Side-chain replacements in an antibody Fv directed at a head-to-tail adaptor

This site on the head-to-tail adaptor posed a problem of mixed chemistry. Its helices and loops placed hydrophobic side chains beside carboxylates and histidines, so a binder had to cover nonpolar surface while satisfying the polar groups it shielded from water. All structures and outcomes described here came from computation, and none was measured in the laboratory.

Target sequence: MNARDELAKLLFIVDNVGAPDPEHEWEILTRHSPTHTEYVYTMADALITAGYQKPRQVTTEEELDDLPPGSVVLSLSYLGQPSGQRISFQRWADGDWHRGARSGSTHPDNFLPATVLHEPEADK

Starting Fv: VH: EVKLHQSGAELVNPGASVKISCKAPGYKLGLYIIEWVKQRPGHGLEWIGEIFFGSGSTNYNEKFKDKATFTADTSSNTAYMQLSSLTSDDSAVYYCAKFLFAYWGQGTTVTVSS VL: DIELTQSPSSMYASLGERVTITCKASQDIEDLLNWFQQKPGKSPKTLIYHATNLMDGVPSRFSGSGSGQDYSLIISSLEFEDMGIYYCLQGDSDSGTFGGGTKLELK

Structure prediction before any mutation:
């Protein structure tokens, strides 16, 4: 399922949280009432054009290794302890992760799991 | 719990029109469907059709295509069904329902005088 | 058009009895079948969605079964508050069809 389909489905589910099975309701609508779901897709397309993406969680060092230099993540933990505030970490050109502008790198175990804030395009 | 609140009972003359409201709870993007159903005394339940709030797109049972008109006011989370050219056959209890009939309104009785 | 045939149209049962109500579709409806209860003067109340799933707050004595064209609503041990009319509905958004109903009365 592509990002467009996932975003449209998410928009519907959030607005139908009181339903017994909103995910199944979405499946029925996409099969039988495409004129209804077309509107939801129009909203999803508008959000994608504006640059919105579904926030992605990364939980493993392997997942972090897939993020290109320049990527930024947020965590609620540092040094294995809850921080109480969101702390940003950025992958530098050397492939290492840094907290803010600090010159020393930090090991992913100190801030996983994290939410991806920014992921540069890989075509450079 | 989802609660749908419908407008009160109507006593109307033949040939007139009536507009029934169905208020759904919440602050929503309008990405949900309201279904409309007719129940006559001694008859079963009949699907009239549905409206998708955000777009206003509708699907009507062909039997009711010239009888019922659906509208929606997204700002108040209220759906409306207008019944036109009323006859004694239109005397019934009308229900709205949400989430593919998972939740039903309390019903609106329409009585067309003879 | 899909037709739903409910059986029986009415029945009598005693408290504690196992009750079975059936709904037969004219074609395969892929488990898109709901069961509703309606008490006199009240709106319908959904009991079962997608053939087998209980709505929140519905007693566990109710269950749904079946697939394809043949579906059943089962009350494992009838209680006084279970009296009323039961309906099945084939429920997708563009062709909703209701069964004729089953009136359940205390013997």
């Amino acid at each position: 399922m592509n990002a467009r389909d996932e975003l449209a489905k998410l928009l519907f589910i959030v607005d139908n949280v009181g339903a017994p099975d909103p995910e199944h309701e979405w499946e029925i609508l996409t099969r039988h009432s495409p004129t209804h779901t077309e509107y939801v897709y129009t909203m999803a397309d508008a959000l994608i054009t504006a640059g919105y993406q579904k926030p992605r969680q990364v939980t493993t060092e392997e997942e972090l290794d897939d993020l290109p230099p320049g990527s930024v993540v947020l965590s609620l933990s540092y040094l294995g302890q809850p921080s109480g505030q969101r702390i940003s970490f950025q992958r530098w050109a050397d492939g290492d992760w840094h907290r803010g502008a600090r010159s020393g790198s930090t090991h992913p175990d100190n801030f996983l799991p994290a939410t991806v804030l920014h992921e540069p395009e890989a075509d450079k | 719990e989802v609660k749908l609140h419908q407008s009160g009972a109507e006593l109307v003359n033949p040939g007139a029109s009536v507009k029934i409201s169905c208020k759904a709870p919440g602050y929503k993007l309008g990405l949900y469907i309201i279904e409309w159903v007719k129940q006559r005394p001694g008859h079963g339940l009949e699907w009239i059709g549905e409206i998708f709030f955000g777009s206003g797109s509708t699907n009507y049972n062909e039997k009711f295509k010239d009888k019922a008109t659906f509208t929606a006011d997204t700002s108040s989370n209220t759906a409306y069904m207008q019944l036109s050219s009323l006859t004694s056959d239109d005397s019934a209890v009308y229900y709205c329902a949400k989430f593919l009939f998972a939740y039903w309104g309390q019903g609106t009785t329409v009585t067309v005088s003879s | 058009d899909i037709e739903l045939t409910q059986s029986p149209s009415s029945m009598y049962a005693s408290l504690g009895e196992r009750v079975t109500i059936t709904c037969k579709a004219s074609q395969d409806i892929e488990d898109l079948l709901n069961w509703f209860q309606q008490k006199p003067g009240k709106s319908p109340k959904t009991l079962i969605y997608h053939a087998t799933n209980l709505m929140d707050g519905v007693p566990s004595r109710f269950s749904g079964s079946g697939s394809g064209q043949d579906y059943s609503l089962i009350i494992s041990s009838l209680e006084f508050e279970d009296m009323g009319i039961y309906y099945c509905l084939q429920g997708d958004s563009d062709s909703g069809t209701f069964g004729g109903g089953t009136k359940l009365e205390l013997k």

Binder residues are marked HC (heavy chain) or LC (light chain), and unmarked residues belong to the target. Numbering is sequential along each chain. In the starting model, CDR-H1 lay against D15 and a nearby nonpolar patch, CDR-H2 met H36 and Y39, and CDR-H3 and the light chain covered parts of the stretch from N16 to S33. Each step modified the current lead, initially the starting Fv, and its replacements were kept only if the variant outperformed that lead.

Step 1 combined HC L31Y with HC S55T and underperformed the starting design in silico by a wide margin. HC L31 had nestled against L11, D15, Y39, V40 and M43, while HC S55 had touched Y39. The variant could not be placed reliably, leaving its contacts unknown. Tyrosine may have been too large for the leucine's niche, although the two replacements were not separated.

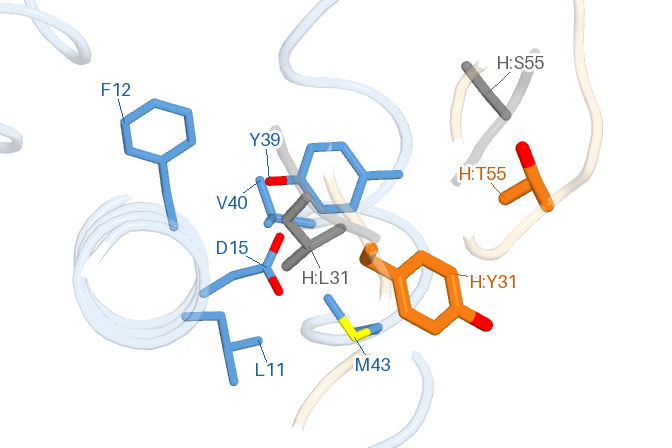
HC L31Y and HC S55T near L11, D15, Y39, V40 and M43, with old side chains in gray, new ones in orange and target residues in blue. In every panel, a dashed line is a polar contact in that particular model; the description keeps to bonds found in a majority of the models.

In step 2, HC F99H outperformed the current lead in silico and was carried forward. This CDR-H3 phenylalanine had rested on N16, G18 and A19. Histidine kept N16 and A19 and added a hydrogen bond to E25, suggesting that a polar donor suited the nearby carboxylate better than a hydrocarbon ring. Elsewhere, HC Y103 gained contact with P20 and a hydrogen bond to the G18 backbone, and HC L31 reached F12.

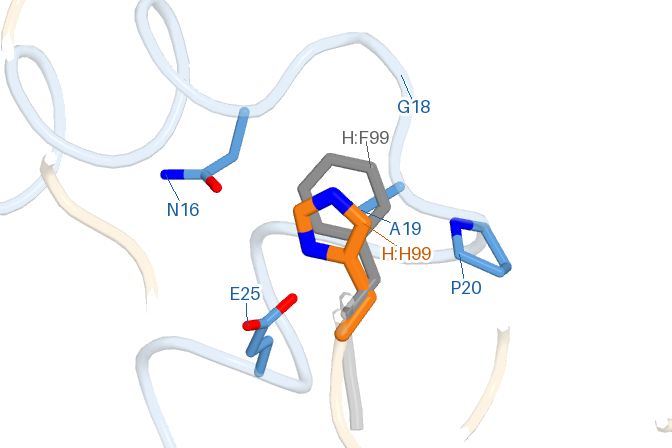
HC F99H among N16, G18, A19, P20 and E25.

HC G54W, in step 3, underperformed in silico. The CDR-H2 glycine had only grazed Y39, whereas tryptophan packed against it. The light chain also gained contacts, but the hydrogen bond from HC E50 to H36 disappeared. Accommodating the bulky indole may have cost more than the added packing returned.

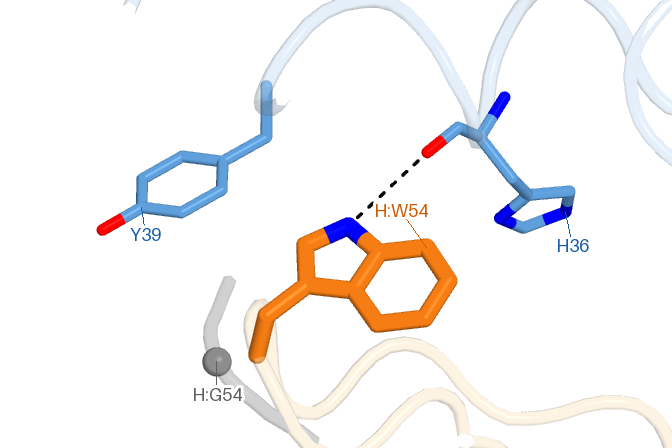
HC G54W beside H36 and Y39.

Step 4 paired HC F52D with LC H50M, and the variant greatly underperformed in silico. HC F52 had covered H36, Y39 and V40, and LC H50 in CDR-L2 had lain against H24. No dependable binding mode emerged. Burying a carboxylate in place of a phenyl ring was a plausible penalty, but the methionine could also have contributed.

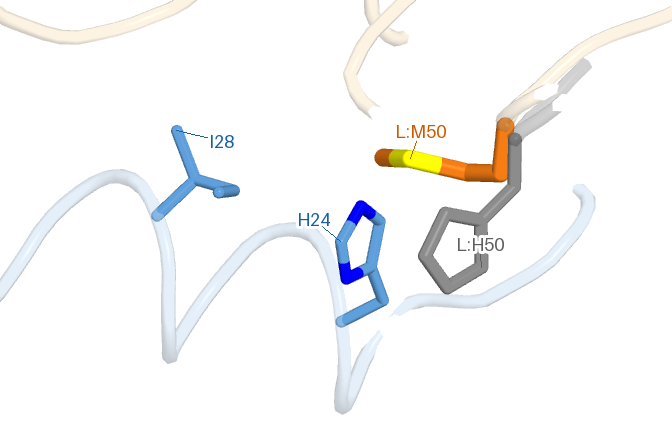
LC H50M near H24 and I28, with the variant superimposed on the earlier design's pose.

With HC A102V and LC D92S, step 5 roughly matched the current lead in silico, so neither was kept. Valine in CDR-H3 contacted P20 as alanine had. In CDR-L3, the aspartate's packing against H32 gave way to a backbone hydrogen bond with the same residue, with no evident net benefit.

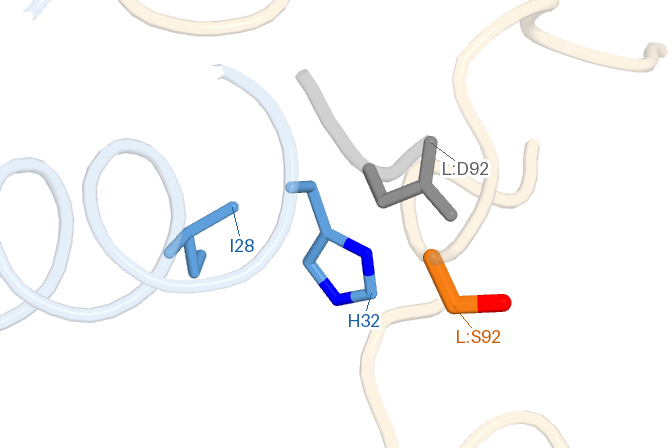
LC D92S beside I28 and H32.

Step 6 introduced HC L100P and LC Y49V and left performance in silico essentially unchanged. Leucine in CDR-H3 had touched E25 and I28, whereas proline touched A19 and E25. The framework valine preserved the tyrosine's contact with P20. HC H99 and HC A102 lost packing on the target loop, which new heavy-chain contacts with V14 and D15 may have offset.

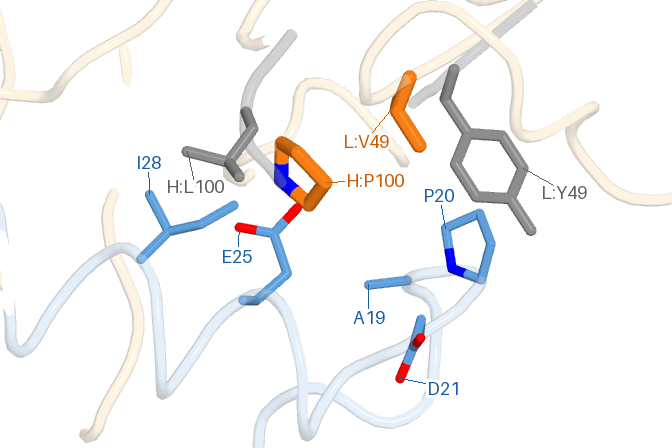
HC L100P and LC Y49V with A19, P20, D21, E25 and I28.

In step 7, HC F52N underperformed severely in silico. Without the ring that had spanned H36, Y39 and V40, the model gave no trustworthy arrangement of the complex. This single replacement isolated the position's importance, and suggested that a short polar side chain, even an uncharged one, could not cover this helical surface.

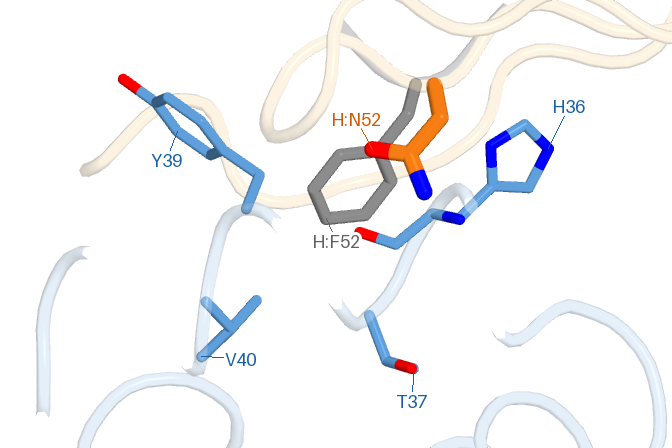
HC F52N near H36, Y39 and V40, with the variant overlaid on the earlier design's pose.

HC L29F and HC H99N, in step 8, performed on a par with the current lead in silico. Phenylalanine reproduced the CDR-H1 leucine's packing on D15 and M43 and its backbone hydrogen bond to D15. Asparagine retained the histidine's hydrogen bond to E25 and formed another to N16, consistent with polarity mattering more than a ring at HC 99.

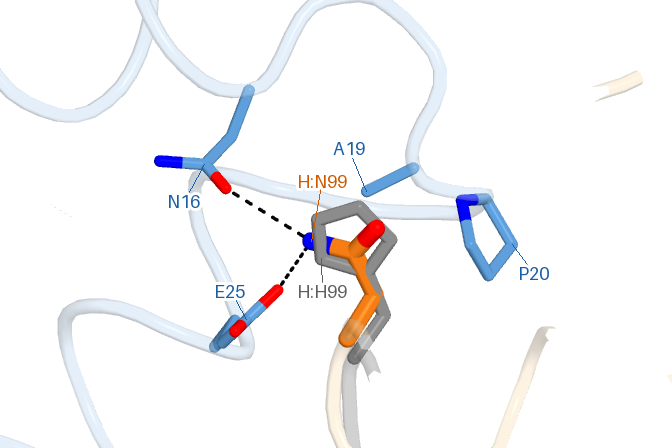
HC H99N among N16, A19, P20 and E25.

Step 9 tested HC F52Q, which underperformed in silico. Glutamine still lay against H36 and Y39 and formed a hydrogen bond to the H36 backbone, but it missed V40. HC L31 lost its backbone bond to N16, although HC Y27 gained contacts. Glutamine's greater reach may explain why it fared less poorly than asparagine while still falling short of phenylalanine.

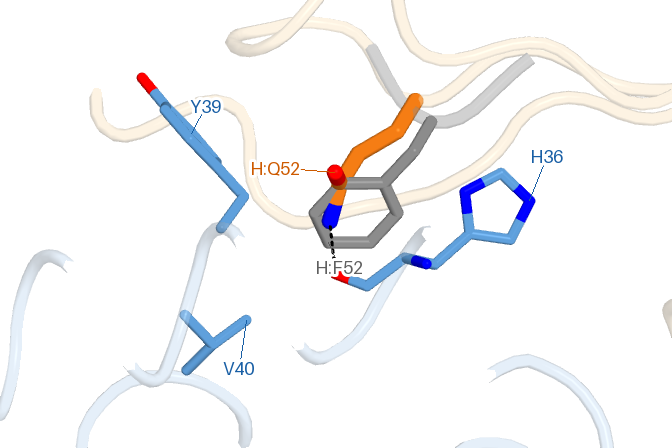
HC F52Q against H36, Y39 and V40.

In step 10, HC L29I with HC G54L came out about level with the current lead in silico. Isoleucine kept the interactions with D15 but lost M43. Leucine packed against Y39, which glycine had scarcely reached, while HC L31 and HC F52 lost contact with that ring and HC L31 also left V40. Packing appeared to have been redistributed rather than increased.

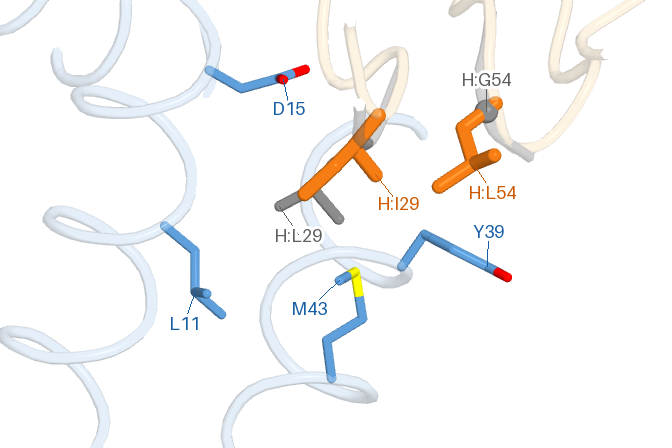
HC L29I and HC G54L with L11, D15, Y39 and M43.

LC D92S alone, in step 11, made no appreciable difference in silico. As in step 5, packing against H32 was exchanged for a backbone hydrogen bond, implying that the carboxylate at this position was dispensable.

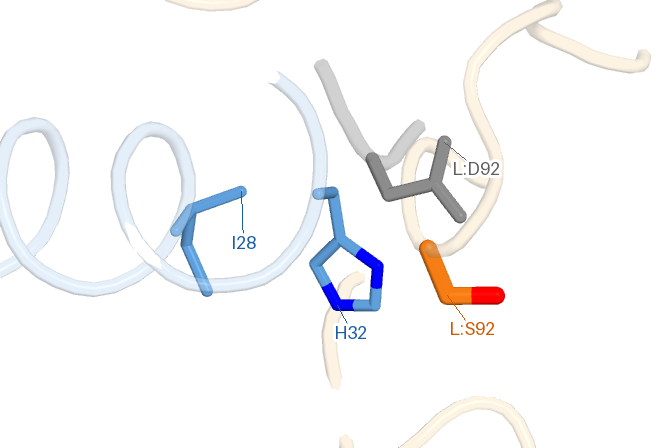
LC D92S with I28 and H32 alongside.

Step 12 joined HC S57G to HC Y103T and underperformed in silico. Glycine removed the CDR-H2 serine's hydrogen bond to H36, and threonine kept neither the tyrosine's bond to the G18 backbone nor its contact with P20. The bonds from HC E50 to H36 and from HC H99 to E25 also vanished. These losses probably outweighed new contacts with N16 and D21, though neither replacement could be singled out.

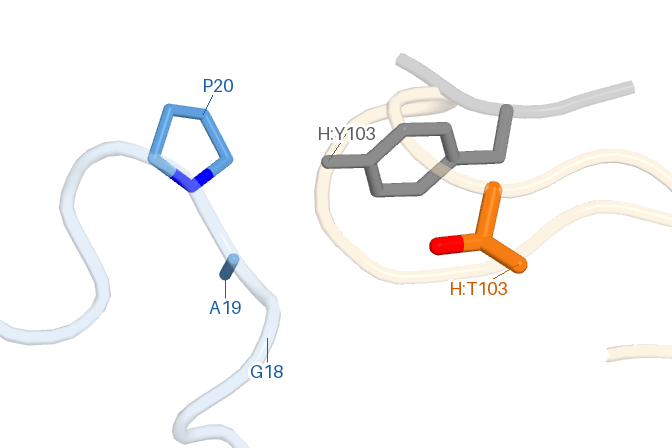
HC Y103T beside G18, A19 and P20.

Step 13, comprising LC G91A and LC D92Y, outperformed the current lead in silico, and both replacements were retained. Alanine brushed I28, where glycine had made no persistent contact. Tyrosine both packed against H32 and formed a backbone hydrogen bond to it, combining what aspartate and serine had offered separately. LC H50 also gained a hydrogen bond to H24. The pair may have seated the light chain better, but their shares were unresolved.

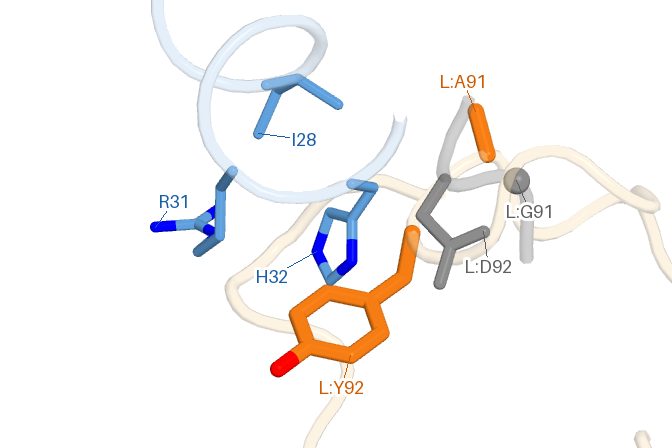
LC G91A and LC D92Y near I28, R31 and H32.

In step 14, HC K28H and HC L31H underperformed by a large margin in silico. Where lysine had hardly met D15, HC H28 packed against it and hydrogen-bonded to its side chain and backbone. HC H31 bonded to the L11 backbone and kept many of the leucine's contacts, but no longer packed on L11 or V40. Together with step 1, this suggested that the nonpolar patch preferred an aliphatic side chain to a polar ring, although HC L31 was never replaced alone.

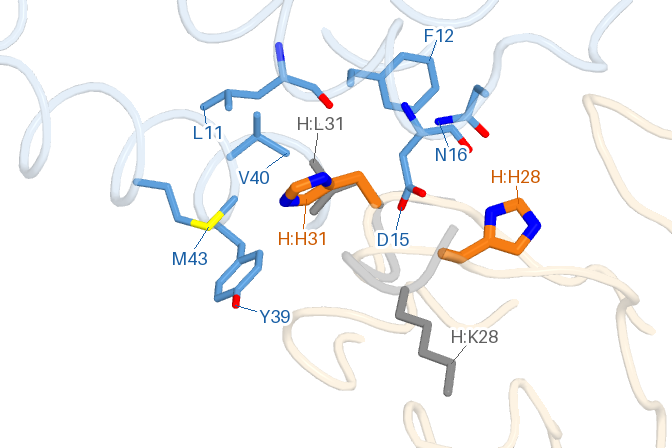
HC K28H and HC L31H with L11, F12, D15, Y39, V40 and M43.

HC S55N and LC L32V, in step 15, outperformed the current lead in silico and were adopted. Asparagine kept the serine's contact with Y39 and added a hydrogen bond to the T35 backbone. The smaller valine in CDR-L1 held I28 but gave up H24, while HC L31 lost F12 and HC F52 lost V40. The new bond may have outweighed the reduced packing, but no variant isolated it.

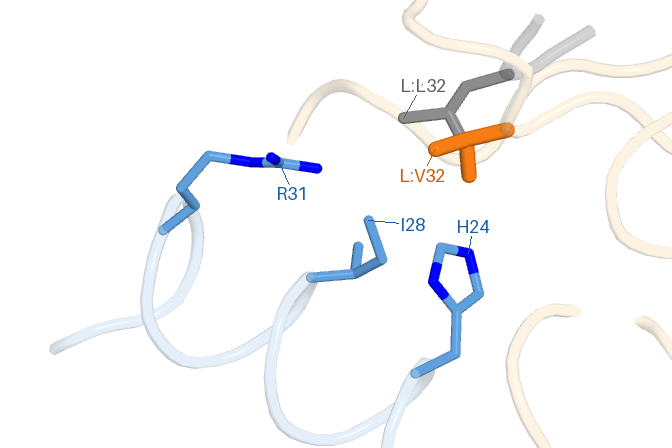
LC L32V near H24, I28 and R31.

Step 16 brought together HC K28P and HC A102V, which outperformed the current lead in silico and were kept. Proline, like lysine, only skimmed D15, and valine, like alanine, rested on P20, so the contacts did not explain the gain. Proline may have stiffened CDR-H1, but it was not tested alone, and valine could have behaved differently here than in step 5.

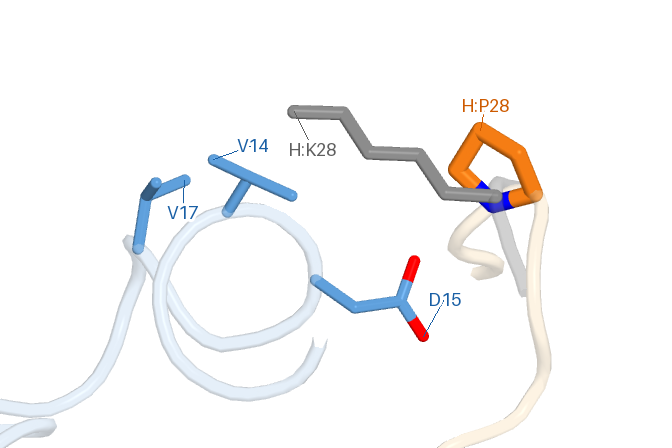
HC K28P beside V14, D15 and V17.

The best design overall was that of step 16, carrying HC K28P, HC S55N, HC F99H, HC A102V, LC L32V, LC G91A and LC D92Y. It far outperformed the starting Fv in silico, and its interface was predicted with moderate confidence. In this model LC Y92 had shifted to R31, while LC A91 and LC S93 made backbone hydrogen bonds to H32.

Final Fv: VH: EVKLHQSGAELVNPGASVKISCKAPGYPLGLYIIEWVKQRPGHGLEWIGEIFFGNGSTNYNEKFKDKATFTADTSSNTAYMQLSSLTSDDSAVYYCAKHLFVYWGQGTTVTVSS VL: DIELTQSPSSMYASLGERVTITCKASQDIEDVLNWFQQKPGKSPKTLIYHATNLMDGVPSRFSGSGSGQDYSLIISSLEFEDMGIYYCLQAYSDSGTFGGGTKLELK

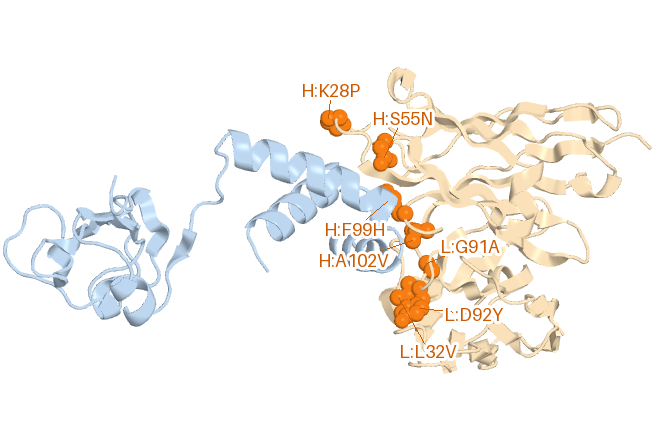
The whole final complex, with the target in pale blue, the binder in pale orange and side chains that differ from the start as orange spheres.

The predictions favored a binder with hydrophobic anchors flanked by well-placed polar groups. The apparent anchors were an aliphatic leucine at HC 31, against L11, Y39, V40 and M43, and an aromatic phenylalanine at HC 52, over H36 and Y39. Around them, the favored designs had CDR-H1 backbone bonds to D15, a donor at HC 99 for E25, polar partners at HC 50 and HC 57 for H36, and a tyrosine at HC 103 reaching G18 and P20. Asparagine at HC 55, proline at HC 28 and tyrosine at LC 92 were each favored as part of a pair. The predictions argued against polar side chains at HC 52, especially short ones, and against tryptophan at HC 54. On the evidence of paired replacements, they also disfavored polar rings at HC 31 and trimming HC S57 and HC Y103 together. Added contacts did not by themselves improve predicted binding, particularly when an anchor was given up.